The target is a DUF1566 domain-containing protein from Betaproteobacteria bacterium.

Target sequence: MNFPKVPMNKHTYPLILLAGSLLAHNLVQAACFSDSPLTRPDSRYEAANASGSEVKDKETGLVWQRCVVGMQWNGSVCTGSATAQDWNTATKTAAEAKWRLPTQAELEGLSEKSCSELALNQTWFGSGPSGWVWTSTDMGSPDGAVVVHSGSSLIANLIKKIPLFVRRVK

Starting minibinder sequence: QEEMSKEDIKKKVENLKKAIKEVKEIVKKVDVDSEELKELIIESIENNFYSKIDKLEKKNPDVASRLLDKLYDAIKELIEALKKLL

Predicted starting complex, target first:
């Protein structure tokens, strides 16, 4: 039986063989079974400030907060606890900080498209909780907005009163 | 081993469908005045989750099983978020 091909433009081949045991512990890093090149490889992103707390997507020109709201980048991981915010608070506090909420399209733009097992690039955005994240995209009612799940790339419409996680962009 | 994998996937799909039904019942009970908003929320959840389930038939069983786990985690998070409005 033919083994599935491993993308040869990354150092994933040895990890697949060694990751037989790691696959049980870290599915996101070891479990990409697509022949297509990754669309969100590590090389797509770069630090946008000295501390690395801001991340530039070189393909879109967008700059993202590396950690979800409530957490702080320490140079290696996001520390603290993610703060869930209702949509209005999320929108206002982002603007006060000179950021904004992403649109649905922008937030989906962080999701890997070649491999359904991965969502966010783990080197740049892997620290912190997975969860539902607010967008600025309104749904067909002023009291609802679109949300995107960071771990699965699911989309839903939700009530703006619900506190959810926020990843800010500019 | 293939038969066991198909049975496991079938069970996970059934559990996910039960969780989708639970989300719909919670949305109906949420304290908001707009029935139109509730309908839009329910429709978006059903369409998105069932679309993902329908695509699982073309995937390797191990991949499908992991995707179902992710879908289940996401729907349980929705349930918990919506319950805060009850």
């Amino acid at each position: 039986m033919n083994f599935p091909k491993v993308p040869m433009n990354k150092h994933t081949y040895p990890l697949i063989l060694l990751a037989g045991s790691l696959l049980a512990h870290n599915l996101v890093q070891a479990a990409c079974f697509s022949d297509s090149p990754l669309t969100r490889p590590d090389s797509r992103y770069e630090a946008a400030n000295a501390s690395g707390s801001e991340v530039k997507d070189k393909e879109t020109g967008l700059v993202w907060q590396r950690c979800v709201v409530g957490m702080q980048w320490n140079g290696s991981v996001c520390t603290g606890s993610a703060t869930a915010q209702d949509w209005n608070t999320a929108t206002k506090t982002a603007a006060e900080a000179k950021w904004r909420l992403p649109t649905q399209a922008e937030l989906e733009g962080l999701s890997e498209k070649s491999c359904s097992e991965l969502a966010l690039n783990q080197t740049w955005f892997g620290s912190g909780p997975s969860g539902w994240v607010w967008t600025s995209t309104d749904m067909g009612s002023p009291d609802g907005a679109v949300v995107v799940h960071s771990g699965s790339s699911l989309i839903a419409n939700l009530i703006k009163k619900i506190p959810l996680f926020v990843r800010r962009v500019k | 081993q293939e038969e066991m994998s198909k049975e496991d996937i079938k069970k996970k799909v059934e559990n996910l469908k039960k969780a989708i039904k639970e989300v719909k019942e919670i949305v109906k009970k949420v304290d908001v005045d707009s029935e139109e908003l509730k309908e839009l929320i329910i429709e978006s959840i059903e369409n998105n989750f069932y679309s993902k389930i329908d695509k699982l038939e073309k995937k390797n069983p191990d991949v499908a099983s992991r995707l179902l786990d992710k879908l289940y985690d996401a729907i349980k998070e929705l349930i918990e978020a919506l319950k805060k409005l009850l």

Every structure and binding outcome here comes from computation rather than experiment.

How does a candidate with the binder substitutions L40Q and K76Q stack up against the starting design? Roughly level in predicted binding, so the start remains the incumbent, the design to beat. In helix 2, L40 rests against the target's G140, whereas the more polar glutamine only grazes target M139 and N157. Position 76, in helix 3, makes no lasting contact in either form.

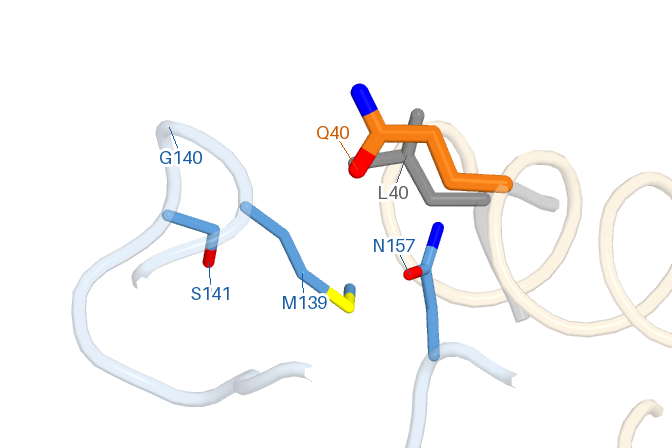
L40Q near target M139, G140, S141 and N157, with the old side chain gray, the new one orange and target residues blue. These views use one predicted model apiece and draw its polar contacts as dashes; the text goes by what most predictions agree on, which may be fewer bonds.

Do N48S and L78M make this a better or a worse binder? A better one, by prediction, and both are carried forward. In helix 2, serine keeps the asparagine's hydrogen bond to the backbone of target I155 while giving up its packing there. In helix 3, methionine lies against target W132 and L158, as leucine did. A compact hydrogen bond partner or a more flexible hydrophobic chain may fit these strands better, but we cannot separate the effects.

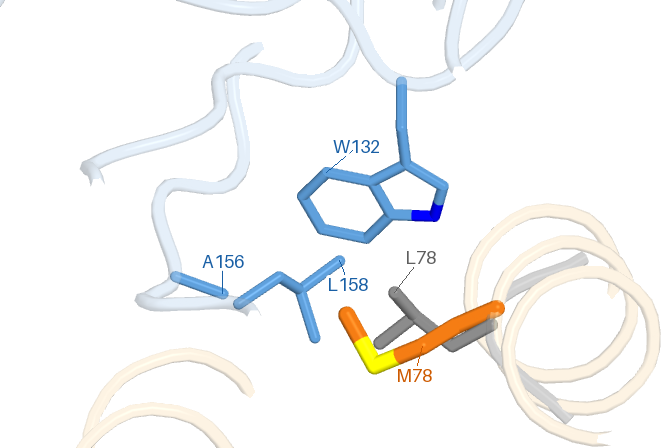
L78M among target W132, A156 and L158.

Would V30W, I41K, A74E and A81F tighten or loosen the grip on the target? Loosen it greatly, the prediction says, so the incumbent stays. Binder I41 lay across target N157, L158 and I159, while lysine merely brushes N157. Glutamate at 74 adds hydrogen bonds to target H149 and S152 but loses alanine's packing against W132. Binder W30 still meets target I159, F81 reaches target W132 and L164, and the whole binder shifts. Putting charges into snug, largely nonpolar sites is a plausible cause, though no substitution is isolated.

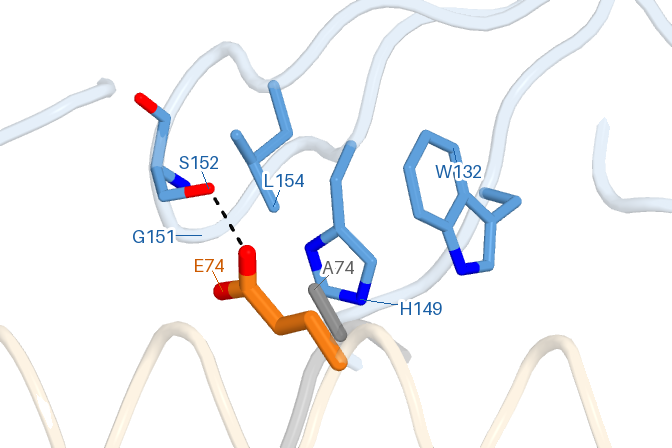
A74E with target W132, H149, S152 and L154.

Where does a candidate with I45H, V63A, E77F and L85N stand against the incumbent? Behind it in predicted binding, and it is dropped. Phenylalanine at 77 trades a hydrogen bond to target H149 for contact with W132 and L164. Asparagine at 85 leaves the target's hydrophobic I159 and I162 for K161. Binder H45 meets target I155, while position 63 remains marginal. The binder also moves, parting its I41 from target L158, so the cost may lie in the overall fit.

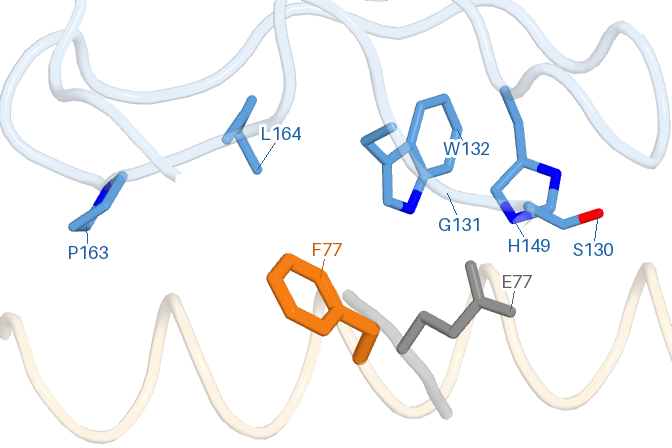
E77F beside target W132, H149 and L164.

Is the binder better or worse with L40V, R66Y, E77Y and L85M? Neither; its computed binding stays comparable, and the incumbent holds. Tyrosine at 66 exchanges a salt bridge with target E117 for contact with V28, and tyrosine at 77 exchanges the bond to target H149 for contact with W132. Binder V40 and M85 keep their old partners and add target N157 and K161, respectively. New packing may be offsetting the lost polar interactions.

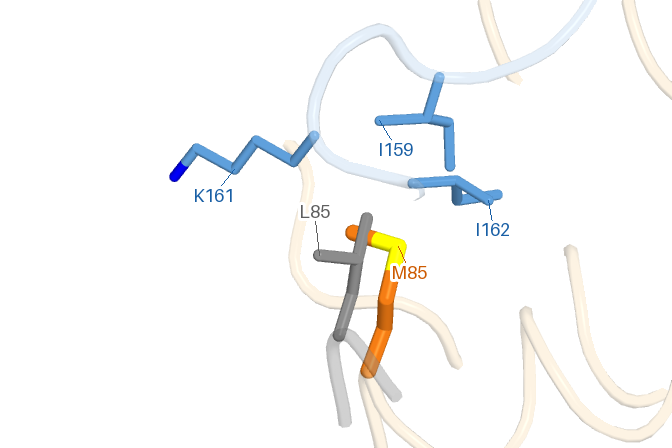
L85M with target I159, K161 and I162.

Should we expect L37A, L40R, K52R and K70W to tighten the hold or loosen it? Likely neither, as modelled, and none is kept. Arginine at 52 stays against target L154 and adds hydrogen bonds to the backbones of S116 and S152. Against that, binder W70 gives up a bond to the backbone of target E117 and meets Q29, while binder A37 loses target M139, which binder R40 still touches. Gains and losses may simply cancel.

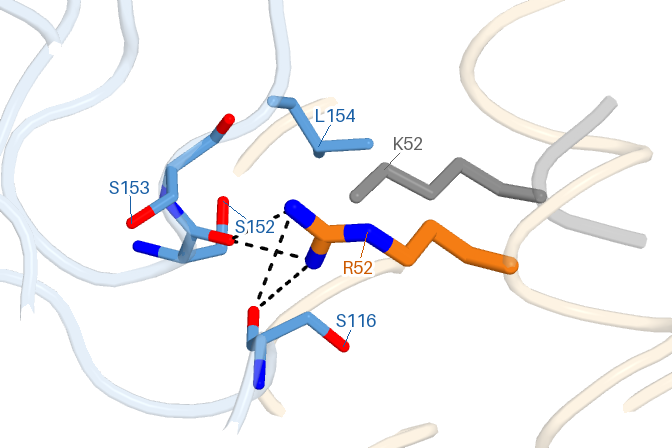
K52R near target S116, S152 and L154.

How does the V30Y and K59T candidate compare with the incumbent? About even in predicted binding, so nothing changes. Both positions lie in binder loops. The larger tyrosine spans target I159 and I162, where valine reached only I159, but neighbouring binder V32 loses its own contact with I159. Threonine at 59 forfeits only a glancing touch of target S116.

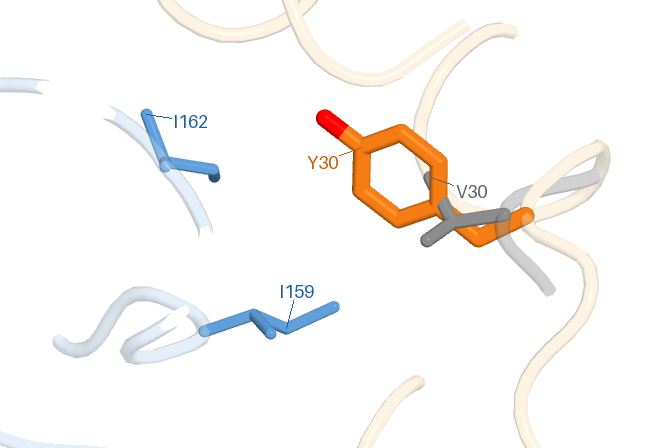
V30Y beside target I159 and I162.

Do A74L and E77N give us a better or a worse binder? A far worse one, by computation, and both are discarded. Leucine at 74 retains the backbone hydrogen bond to target W132, but its side chain meets H149 and L154 instead of W132 and H149. Asparagine at 77 loses the hydrogen bond to target H149 and only skims that surface. Both larger replacements for A74 have come with steep predicted losses, suggesting little room where the binder's backbone approaches so closely, although neither came alone.

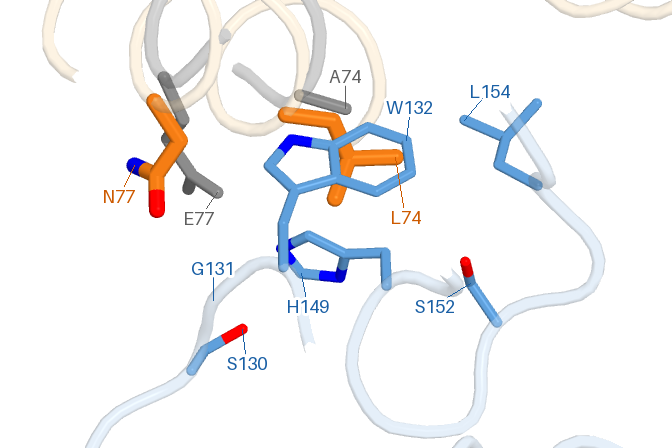
A74L and E77N around target G131, W132, H149 and L154.

Would I41W and S44F strengthen or weaken the grip? Weaken it sharply, in the prediction, so the incumbent stands. Tryptophan at 41 touches the same target residues as isoleucine, N157 through I159. Phenylalanine at 44 spreads onto target I155 but cannot make serine's hydrogen bond to the N157 backbone, and binder F49 parts from target W132. These contacts alone hardly explain so large a fall; perhaps the bulky rings keep helix 2 from seating against the target strand.

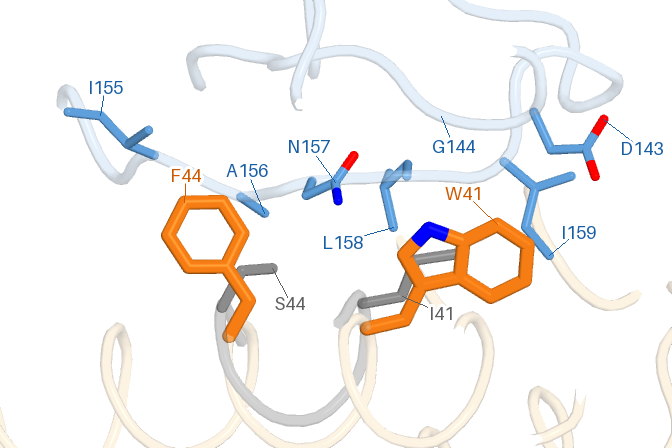
I41W and S44F along target I155, A156, N157, L158 and I159.

How does a candidate carrying V32R, L37V, E77D and L85F measure up? Roughly level with the incumbent in modelled binding, and it is set aside. Arginine at loop position 32 leaves target I159 and sits near the similarly charged K161, while valine at 37 loses target M139. Aspartate at 77, though shorter, preserves the bond to target H149. Phenylalanine at 85 leaves target I159 but covers K161, I162 and P163, which may compensate for the losses.

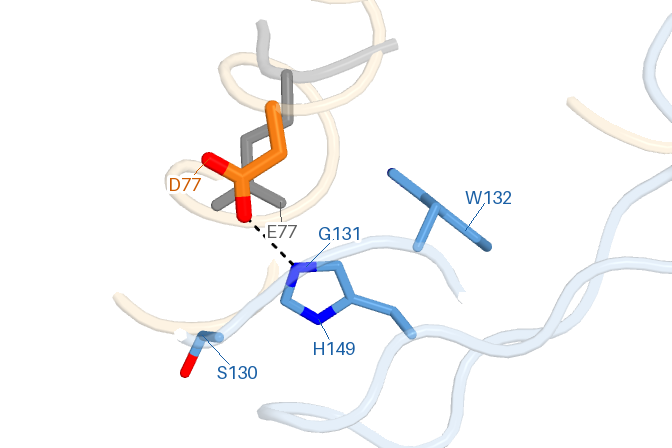
E77D with target S130, G131, W132 and H149.

Is the design a better or a worse binder with V30W and L85V? Neither; it is predicted to stay comparable, and the incumbent remains. Tryptophan at 30 extends to target I162, while the shorter valine at 85 keeps I162 but releases I159. Target I159 also loses binder V32 and I41 and gains binder L37. This hydrophobic patch seems to accept several arrangements of partners.

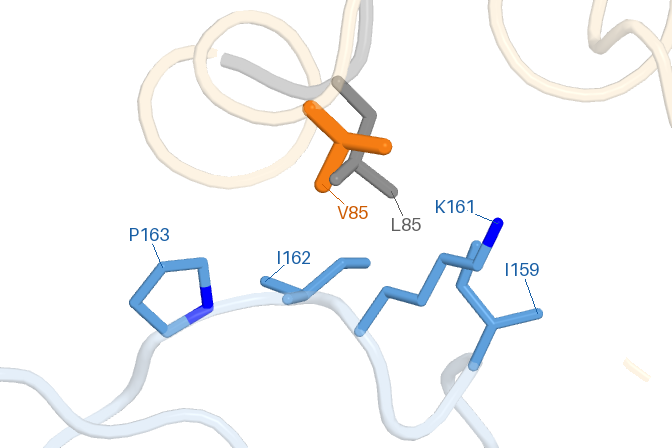
L85V near target I159, K161, I162 and P163.

Would S44T and K52S tighten or loosen the interaction? Probably neither, by prediction, and they are not retained. Threonine at 44 still nestles against target A156 and N157, though the hydrogen bond to the N157 backbone disappears. Serine at 52 scarcely reaches target L154. Set beside the phenylalanine candidate, this suggests that small size at 44 matters more than that particular bond.

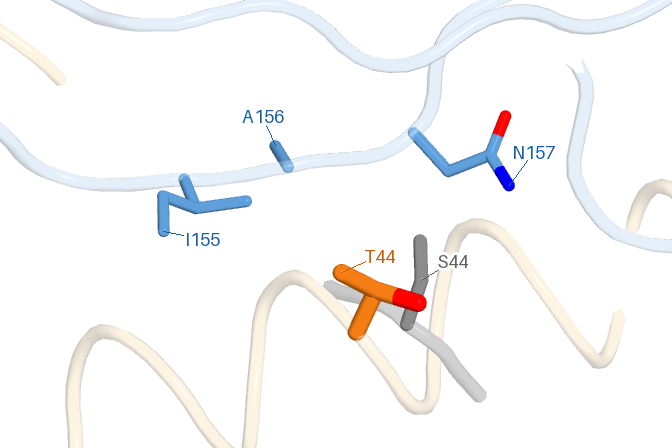
S44T beside target I155, A156 and N157.

Where do S34D, N60P, L67V and A81K place a candidate relative to the incumbent? Ahead in predicted binding, and all four are carried forward. Alanine at 81, in helix 3, hardly reached target I162 and L164; lysine lays its long chain against both and hydrogen bonds to the P163 backbone. Aspartate at loop position 34 bonds to target S141, despite the like charge of nearby D143. Binder V67 adds contact with target E117, while P60 has no stable partner. The added reach into target loops plausibly helps, but the credit belongs to the set.

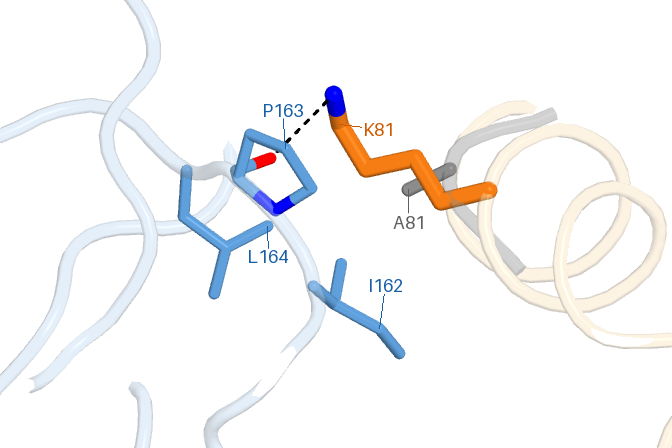
A81K with target I162, P163 and L164.

Do D34N, L37Q, L40T and R66K turn this into a better or a worse binder? A worse one, as computed, so they are dropped. Asparagine at 34 removes the like-charge pairing and bonds to target D143, which sounds attractive. However, binder Q37 loses target M139 as it bonds to S141, binder T40 loses the backbone bond to target N157, and binder K66 fails to hold the salt bridge with target E117. Earlier candidates tolerated losing that bridge or that M139 contact, so the cost may be cumulative.

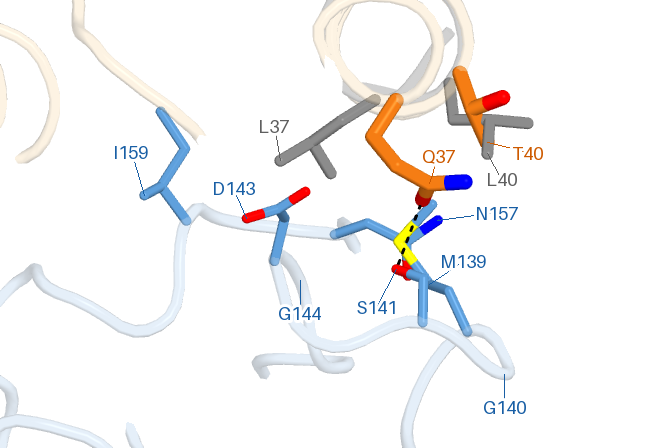
L37Q and L40T near target M139, S141, D143 and N157.

Will F49L, P60R, L71V and E77D firm up or slacken the grip? Likely neither, in the model, and the incumbent carries on. Leucine at 49 loses target W132 and only grazes L154, which binder V71 still touches. Aspartate at 77 stays against target W132 but here lacks glutamate's hydrogen bonds to H149 and the W132 backbone. Arginine at 60 newly bonds to the backbone of target A31 and leans on F33, possibly making up the difference.

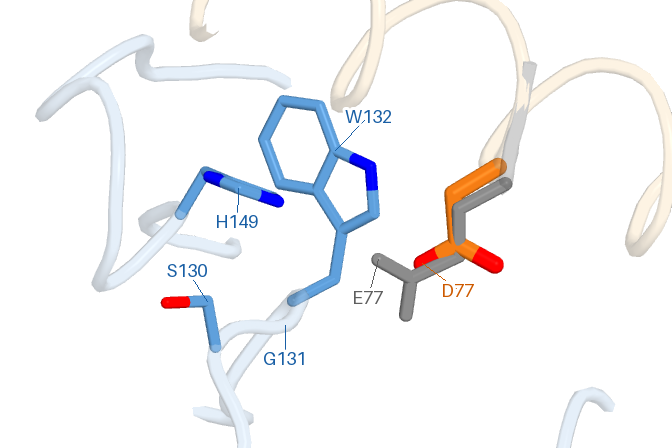
E77D among target S130, G131, W132 and H149.

How does the I53L and L71Y candidate stack up against the incumbent? Roughly level in predicted binding, so it is not adopted. Position 53, in helix 2, has no persistent target contact either way. Tyrosine at 71 keeps target L154 and adds S152, while contacts around binder L37, L40 and I41 rearrange. With valine and tyrosine both tolerated, position 71 appears undemanding about size.

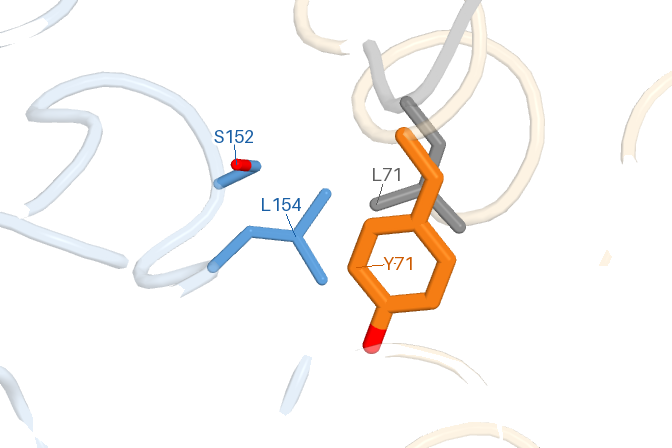
L71Y beside target S152 and L154.

Do K21E and E57S make for a better or a worse binder? Neither; computed binding stays comparable, and the incumbent is retained. One substitution reverses a charge in helix 1 and the other removes a charge in helix 2. Neither position engages the target steadily before or after, which probably explains the indifference.

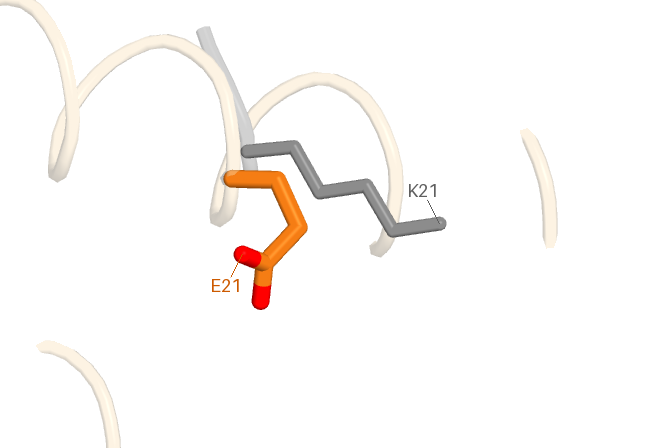
K21E, with no target residue close enough to be drawn.

The best design overall therefore carries S34D, N48S, N60P, L67V, L78M and A81K. It is predicted to bind better than the start, with a confidently modelled interface.

Final sequence: QEEMSKEDIKKKVENLKKAIKEVKEIVKKVDVDDEELKELIIESIENSFYSKIDKLEKKPPDVASRVLDKLYDAIKEMIEKLKKLL

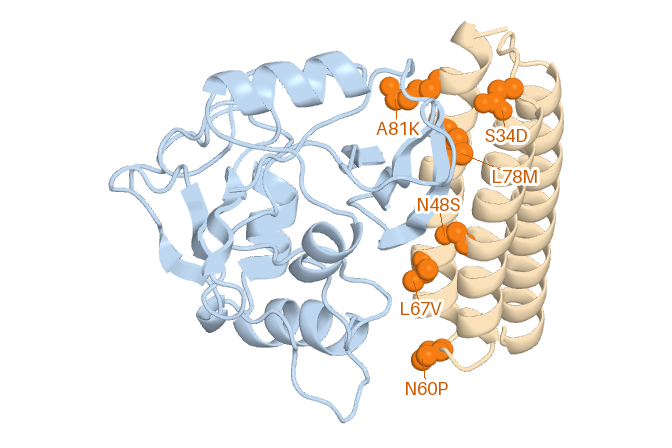
The whole final complex, with the target pale blue, the binder pale orange and side chains that differ from the start as orange spheres.

So what does this target want from a binder? The predictions favor helices seated closely on its strands, although substitutions always came in groups, so each preference is an inference. Along target L154 to I159, they favor hydrophobic isoleucine at binder position 41 and small polar side chains at 44 and 48. Around target W132 and H149, they favor tiny alanine at binder position 74 and hydrophobic methionine at 78, with glutamate at 77 a well-connected but replaceable partner.

At the rim, the favored arrangement has binder D34, L37 and L40 on the target's M139 to D143 loop, binder R66 paired with target E117, and binder K81 reaching the backbone of target P163. Nonpolar side chains at binder positions 82 and 85 cover target I162, with latitude in shape at 85. The predictions argue against bulk or charge at binder positions 41 and 74, a large ring at 44, and giving up the rim interactions of 37, 40 and 66 together.